Reading the edits to a minibinder against an acyltransferase domain

A tyrosine on one helix of the target offers a binder both its aromatic ring and its backbone. Polar groups lie nearby, and the rest of the site is rich in leucines and aromatic side chains. The target is a phospholipid/glycerol acyltransferase domain-containing protein from Bacteroidota, and its partner is a 65-residue minibinder that meets it with two helices.

Target sequence: MKRIARLILVNVFGWKIIGDFPDFKKSVLIFAPHTSYYDGLFGKLYMMKVGVHYKFLSKKELFRFPLKYFFRAYGSIPVDGSSKYINQIVELFLDSPELHILISPEGQLAKTDRWKKGFYYMATKAKVPIVVGYMDYTKKEIGVKGIIEDIGNFNEAMLKINNMYKDVKGKYPENFALDKRLSK

Starting binder sequence: SLSPEEEMELIMLRLQIMMVRILEKVRESGASEDEKEKVKYRLLMEKTYVELEMKMLLDKEKEKQ

Structure prediction before any mutation:
């Protein structure tokens, strides 16, 4: 399936895969800009091409009967907006020899300048690096923009992340904003 | 030259591509957040049903061999 995912991503949809996914066994992988349902599709194809063990977060509302019995089998973790899920993810990191958690820090397709902090708390509590993934629809680039191993405090991490994303164009660039808390 | 499992995964990817197209068109139409969520839920239900049926067919084919 790795080769098929690569073929679809590159030859059918025209993406250029940038860089190699790092050799970490555990990471928090963030993806931005996130402005389209296509972002989820291309993120999945990218992770299928990479071929590592990963899980992603889904809104808890999708886990109502009967789908709740199937989403857990598909590697999705329900999120209800509380911070309780972070401790569950940290325990999952501890119990797993290999695990990558995919998260969109924006948390929504609509424009926001206040990104969610969950990715930071996961990475610092689990002591795993942050992989900064991106999709640039203008350049047709998908892959790893950078890696943050020495995370520091939240402001230090977000300064690096904002700098990495400042020139990246999502599918709908008008719906993307950097986190503005750092400019103050 | 694809295995039956690989053919199933490809069919499921084609379904997911169709689902994303539908969701994107619904978003472009100006639908409310509630309408988008309802459409997403219905599409996921249909995709899950197809996946279960195909898994049952693969299991039957393995039992014949």
């Amino acid at each position: 399936m790795k080769r098929i995912a690569r073929l679809i991503l590159v030859n059918v949809f025209g993406w250029k895969i940038i860089g190699d996914f790092p050799d970490f066994k555990k990471s928090v992988l963030i993806f931005a800009p996130h402005t389209s349902y296509y972002d989820g599709l291309f993120g999945k194809l990218y992770m299928m091409k990479v071929g590592v063990h990963y899980k992603f977060l889904s809104k808890k509302e999708l886990f109502r009967f009967p789908l709740k019995y199937f989403f857990r089998a598909y590697g999705s973790i329900p999120v209800d907006g509380s911070s309780k899920y972070i401790n569950q993810i940290v325990e999952l990191f501890l119990d797993s020899p290999e695990l990558h958690i995919l998260i969109s820090p924006e948390g929504q397709l609509a424009k926001t300048d206040r990104w969610k902090k969950g990715f930071y708390y996961m990475a610092t509590k689990a002591k795993v690096p942050i992989v900064v993934g991106y999709m640039d629809y203008t350049k047709k680039e998908i892959g790893v923009k950078g890696i943050i191993e020495d995370i520091g405090n939240f402001n230090e991490a977000m300064l690096k992340i904002n700098n990495m994303y400042k020139d990246v164009k999502g599918k709908y660039p008008e719906n993307f904003a950097l986190d503005k808390r750092l400019s103050k | 030259s694809l295995s039956p499992e690989e053919e199933m995964e490809l069919i499921m990817l084609r379904l997911q591509i169709m689902m994303v197209r539908i969701l994107e068109k619904v978003r472009e139409s100006g639908a409310s957040e509630d309408e988008k969520e309802k459409v997403k839920y219905r599409l996921l239900m249909e995709k899950t049903y197809v996946e279960l049926e195909m898994k049952m067919l693969l299991d039957k084919e393995k039992e014949k061999q």

All structures and outcomes here come from computation, and none has been checked in the laboratory. Each step makes a pair of edits to the working design, meaning the best binder so far, and compares the variant with it.

Step 1. Would the Glu37Arg/Met45Leu variant bind the target more weakly than the working design, or more strongly? Prediction: more weakly, most likely. Binder Met45 rests against target Pro66 and Leu67, while binder Glu37 has no steady partner. The variant cannot be placed reliably, so its contacts do not reveal whether the charge reversal or the shorter, branched leucine is responsible. Neither edit is kept.

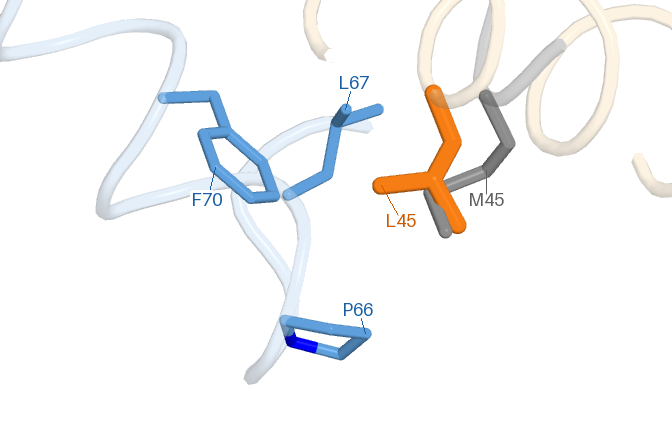
Met45Leu beside target Pro66, Leu67 and Phe70, with the old side chain gray, the new one orange and target residues blue. The close-ups each come from a single predicted structure, whose polar contacts are dashed; only those that persist from model to model count as bonds in the text.

Step 2. What does Leu2Met/Leu44Ile mean for binding? Prediction: roughly unaltered binding. Methionine in the binder's opening loop gives up leucine's contact with target Ile4. Binder Ile44 keeps target Leu67 and trades Phe71 for Leu62. Other contacts come and go along the first helix, and the gains may simply offset the losses. The working design stays as it is.

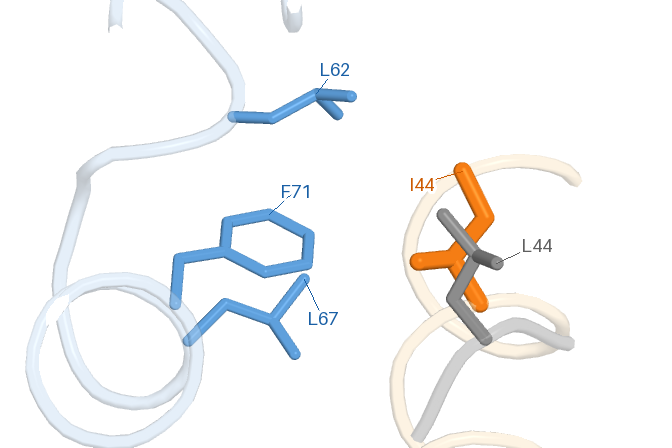
Leu44Ile with target Leu62, Leu67 and Phe71.

Step 3. Does Arg27Val/Thr48Glu weaken the interaction? Prediction: yes, greatly. Binder Arg27 lies against target Tyr37 and Tyr172 and hydrogen-bonds to the latter, while binder Thr48 touches target Phe70. No dependable arrangement emerges for the variant. Valine probably lacks the reach of arginine, and glutamate would bring charge to a greasy patch. Both edits are dropped.

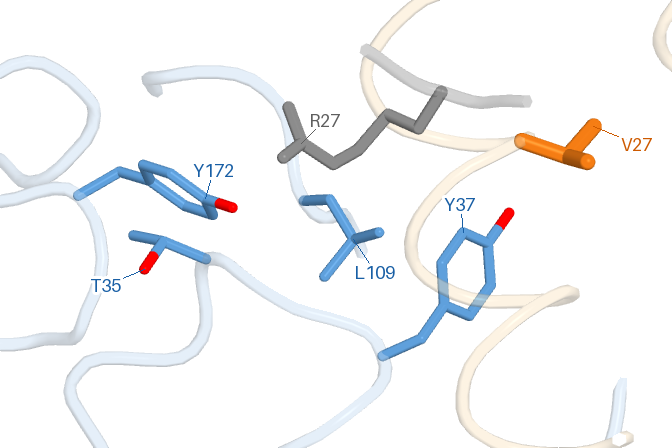
Arg27Val, overlaid on the earlier design's pose, with target Thr35, Tyr37, Leu109 and Tyr172.

Step 4. Does Arg27Leu/Tyr41Phe loosen or strengthen the binder's grip? Prediction: it loosens it sharply. Leucine cannot reproduce the hydrogen bond from binder Arg27 to target Tyr172. Phenylalanine preserves the ring of binder Tyr41, a neighbour of target Leu67, but removes its hydroxyl. The variant's placement is uncertain, though losing arginine again makes that edit the likelier cause. The pair is set aside.

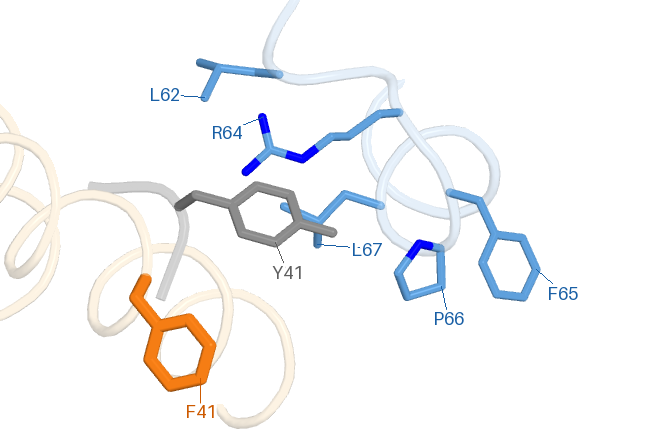
Tyr41Phe, overlaid on the earlier design's pose, with target Leu62, Arg64, Phe65, Pro66 and Leu67.

Step 5. Would Leu10Ser/Glu28Asp make binding weaker or stronger? Prediction: much weaker, most likely. Binder Leu10 only grazes target Met1, Ile4 and Ile8, and binder Glu28 hydrogen-bonds to target Tyr172. The variant has no trustworthy pose to explain the drop. Both new residues favor helices less than those they replace, which might unsettle the first helix. Neither goes forward.

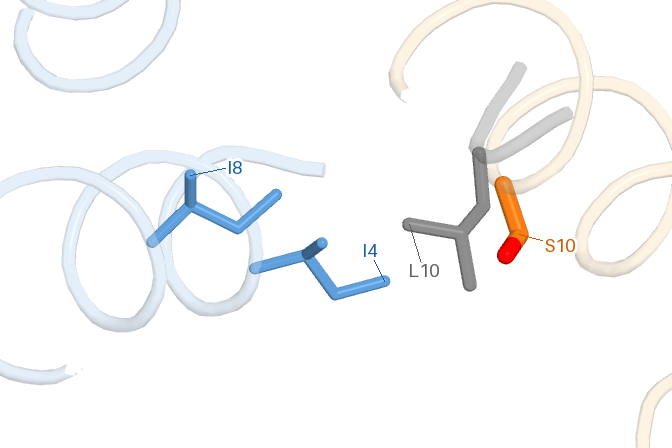
Leu10Ser, overlaid on the earlier design's pose, with target Ile4 and Ile8.

Step 6. What is the consequence of Thr48Ser/Glu51His for binding? Prediction: greatly enhanced binding. Where threonine touches target Phe70, binder Ser48 also meets Pro66 and Leu67. Binder His51 gives up glutamate's hydrogen bond to target Tyr74 but sits against both that ring and Phe70, and binder Glu9 now supplies a hydrogen bond to Tyr74. A smaller side chain may let the second helix settle closer, and histidine may suit the aromatic surroundings, though their contributions cannot be separated. Both edits enter the working design.

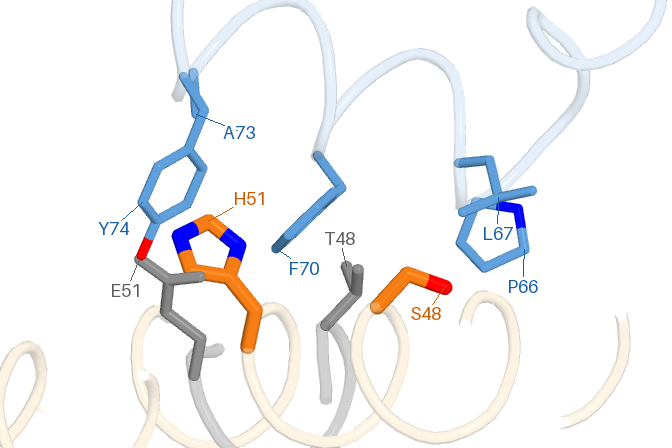
Thr48Ser/Glu51His with target Pro66, Leu67, Phe70, Ala73 and Tyr74.

Step 7. Does Glu24Met/Tyr49Leu weaken the interaction? Prediction: yes, severely. Binder Glu24 hydrogen-bonds to target Ser36, Tyr172 and the backbone of Tyr37, while binder Tyr49 leans on target Pro66. The variant finds no convincing position. Methionine has no carboxylate to satisfy that polar cluster, a plausible cause, although the lost ring could also matter. The edits are discarded.

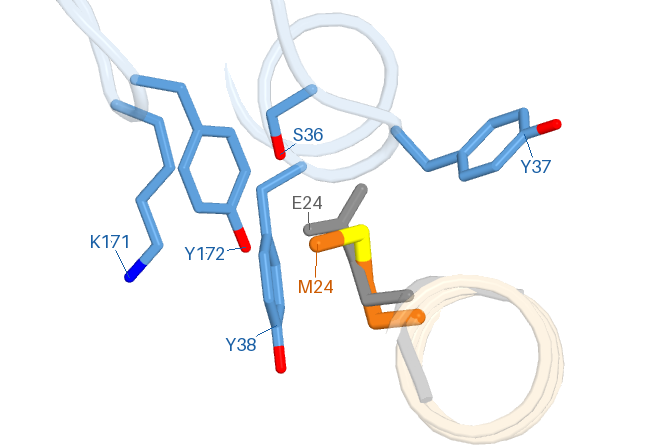
Glu24Met with target Ser36, Tyr37, Tyr38, Lys171 and Tyr172.

Step 8. Does Glu6Met/Leu23Trp weaken or strengthen the grip on the target? Prediction: it weakens it by a wide margin. Binder Glu6 touches target Met1, and binder Leu23 fits against target Tyr37. Tryptophan may be too bulky beside that ring, but without a reliable model of the complex this remains a guess. The working design is unchanged.

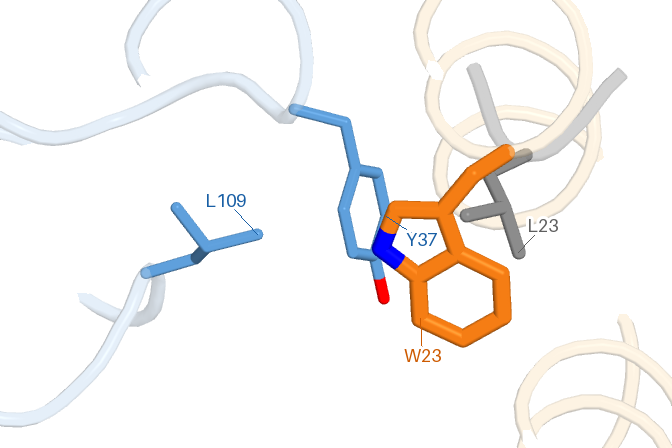
Leu23Trp, overlaid on the earlier design's pose, with target Tyr37 and Leu109.

Step 9. Would the Leu13Ile/Lys36Gln variant bind more weakly or more strongly? Prediction: more strongly, most likely. Binder Ile13 retains leucine's contact with target Leu45 and adds Ile8 and Met48. Binder Gln36 hydrogen-bonds to target Tyr37, which lysine hardly reaches. Meanwhile, binder Arg27 moves its hydrogen bond from target Tyr172 to the backbone of Thr35. A fuller hydrophobic fit, the new polar link or both could outweigh some packing lost elsewhere. Both edits are carried forward.

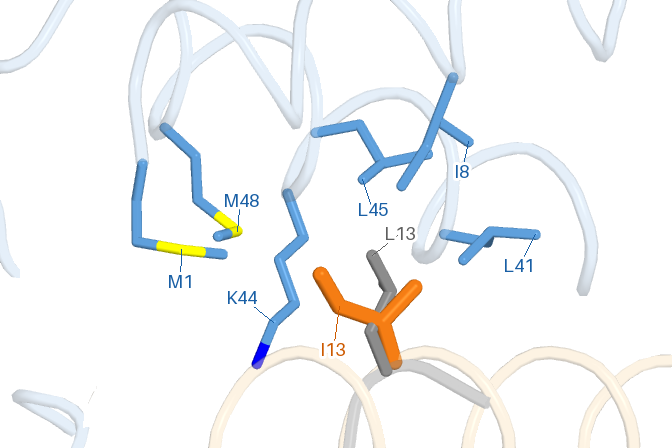
Leu13Ile with target Met1, Ile8, Leu41, Lys44, Leu45 and Met48.

Step 10. How does Leu2Tyr/Gln36Tyr affect binding? Prediction: greatly reduced binding. Binder Leu2 merely brushes target Ile4, whereas binder Gln36 holds a hydrogen bond to target Tyr37. A large, rigid ring may be unable to stand in for that amide, but the variant's pose is too uncertain to tell. Neither edit is retained.

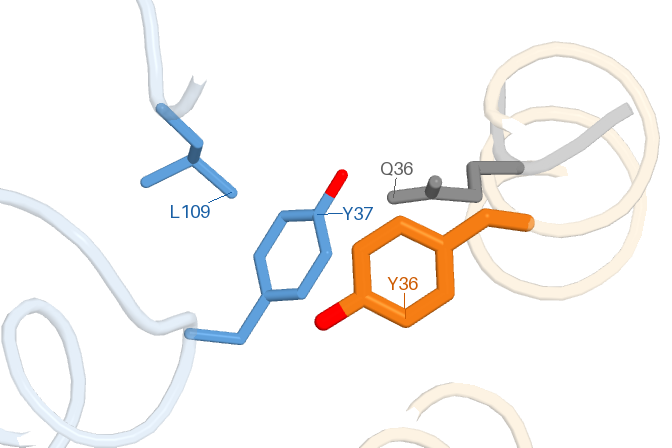
Gln36Tyr with target Tyr37 and Leu109.

Step 11. Does Glu24Phe/Ser48Tyr weaken the interaction? Prediction: yes, drastically. Phenylalanine cannot make the hydrogen bonds that join binder Glu24 to target Ser36, Tyr37 and Tyr172. Tyrosine needs far more room than binder Ser48 occupies against target Pro66, Leu67 and Phe70. Either problem could explain why no credible complex is obtained. The working design stands.

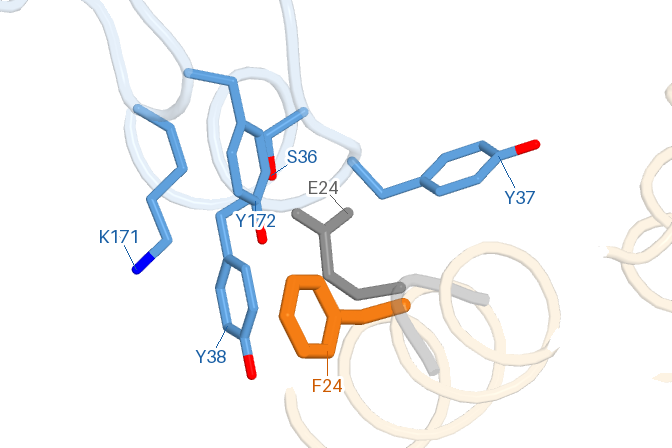
Glu24Phe with target Ser36, Tyr37, Tyr38, Lys171 and Tyr172.

Step 12. Would Val20Ile/Arg27Tyr give weaker or stronger binding? Prediction: far weaker, most likely. Binder Val20 nestles against target Tyr37 and Tyr38. Binder Arg27 runs along target Tyr37, Leu109 and Tyr172 and bonds to the Thr35 backbone. The new contacts cannot be read with confidence, but tyrosine probably mimics flexible, charged arginine poorly, and isoleucine may add crowding. Both edits are left behind.

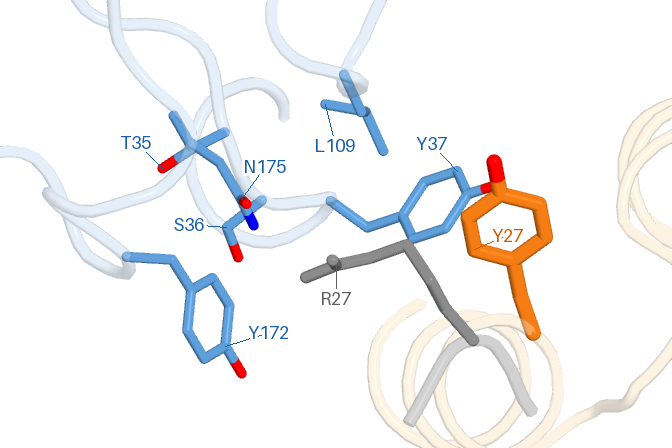
Arg27Tyr, overlaid on the earlier design's pose, with target Thr35, Tyr37, Leu109 and Tyr172.

Step 13. What does Leu10Ile/Glu24Val do to binding? Prediction: reduced binding. Binder Ile10 makes firmer contact with target Ile4 than leucine does. Binder Val24 still touches target Tyr38, but glutamate's hydrogen bonds are gone, as are the links from binder Arg27 to target Thr35 and binder Met12 to target Phe70. The added packing seems too little to repay these losses, and the pair is not adopted.

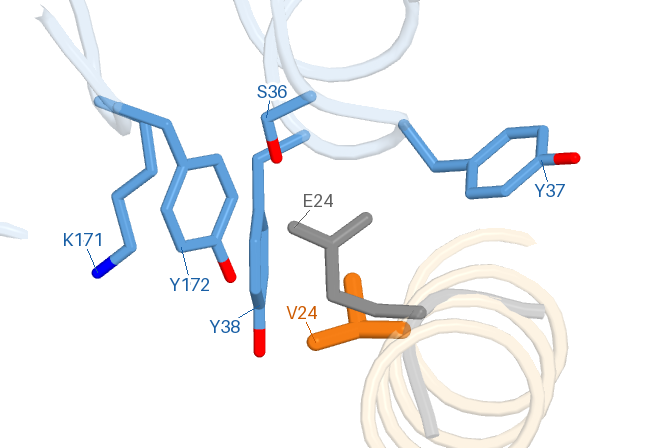
Glu24Val with target Ser36, Tyr37, Tyr38, Lys171 and Tyr172.

Step 14. Does Gln16Leu/Tyr41Val loosen or strengthen the binder's hold? Prediction: it strengthens it. Binder Leu16 keeps glutamine's contact with target Leu41 and also meets Lys44. Binder Val41 stays against target Leu62 but loses tyrosine's contact with Leu67, and binder Lys47 eases away from target Phe70. Leucine may better match its nonpolar neighbour and the lysine's carbon chain; the contacts show no obvious benefit from valine. The edits join the working design together.

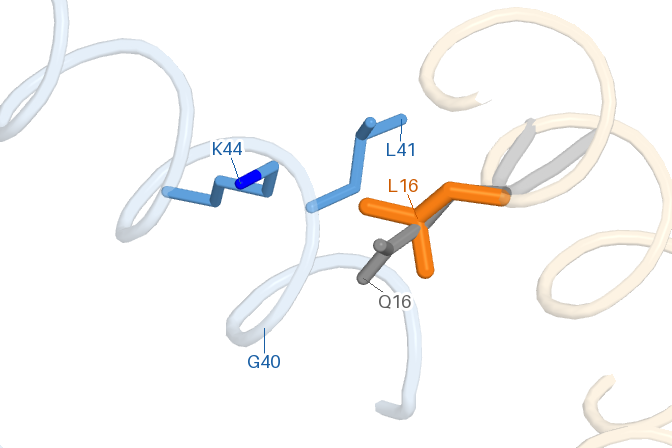
Gln16Leu with target Gly40, Leu41 and Lys44.

Step 15. Does Leu23Val/Lys47Met weaken the interaction? Prediction: yes, greatly. Binder Val23 still touches target Tyr37, and binder Met47 loses only lysine's glancing contact with target Phe70, which hardly explains so large a drop. The effect may be indirect: despite some new packing elsewhere, binder Glu37 loses a salt bridge to target Lys59, and binder Leu44 leaves target Leu67. Neither edit is kept.

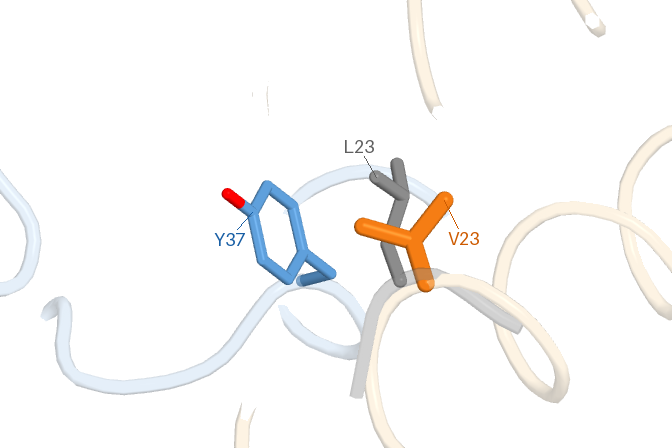
Leu23Val with target Tyr37.

Step 16. Does Glu28Ser/Met45Phe weaken or strengthen the grip? Prediction: neither, it is essentially unchanged. Binder Ser28 lacks glutamate's hydrogen bond to target Tyr172. Binder Phe45 keeps methionine's contacts with target Pro66 and Leu67 and adds Arg64. The effects may cancel, or each may be small. The working design remains in place.

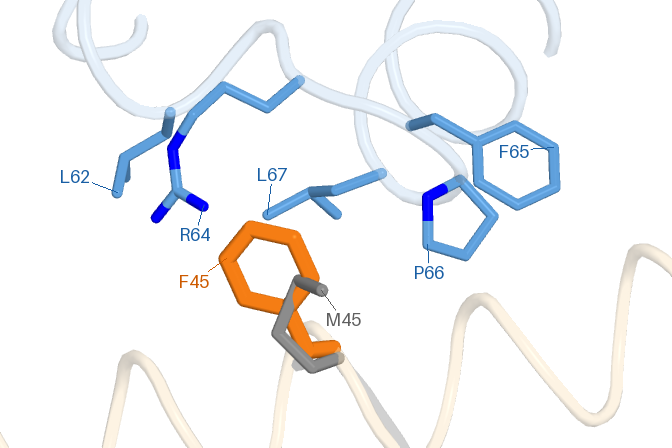
Met45Phe with target Leu62, Arg64, Phe65, Pro66 and Leu67.

The best design in the series is the one from step 14. It carries Leu13Ile/Gln16Leu/Lys36Gln/Tyr41Val/Thr48Ser/Glu51His, has a confidently modelled interface and is predicted to bind far better than the start.

Final binder sequence: SLSPEEEMELIMIRLLIMMVRILEKVRESGASEDEQEKVKVRLLMEKSYVHLEMKMLLDKEKEKQ

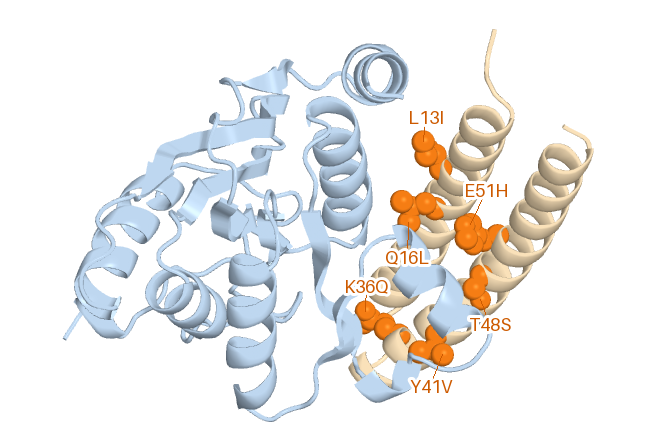
The whole final complex, with the target pale blue, the binder pale orange and side chains that differ from the start as orange spheres.

Around target Tyr37, the predictions favor hydrogen-bonding side chains beside compact hydrophobic ones. On the binder, that means glutamate at 24, arginine at 27 and glutamine at 36, supported by valine at 20 and leucine at 23. Earlier in the first helix they favor aliphatic residues, with binder Ile13, Leu16 and Ile17 covering the patch around target Leu41 and Leu45. On the second helix they favor a small serine at 48 and histidine at 51 against target Phe70, with hydrophobic residues at 44 and 45 facing target Leu67.

The predictions disfavor variants that put nonpolar or aromatic residues at binder positions 24 or 27, glutamate or tyrosine at 48, tyrosine at 36, or a larger or smaller residue in place of Leu23. Because every edit comes paired with another, these preferences are inferences. They are best supported for binder Glu24 and Arg27, where several different replacements all accompany weaker predicted binding.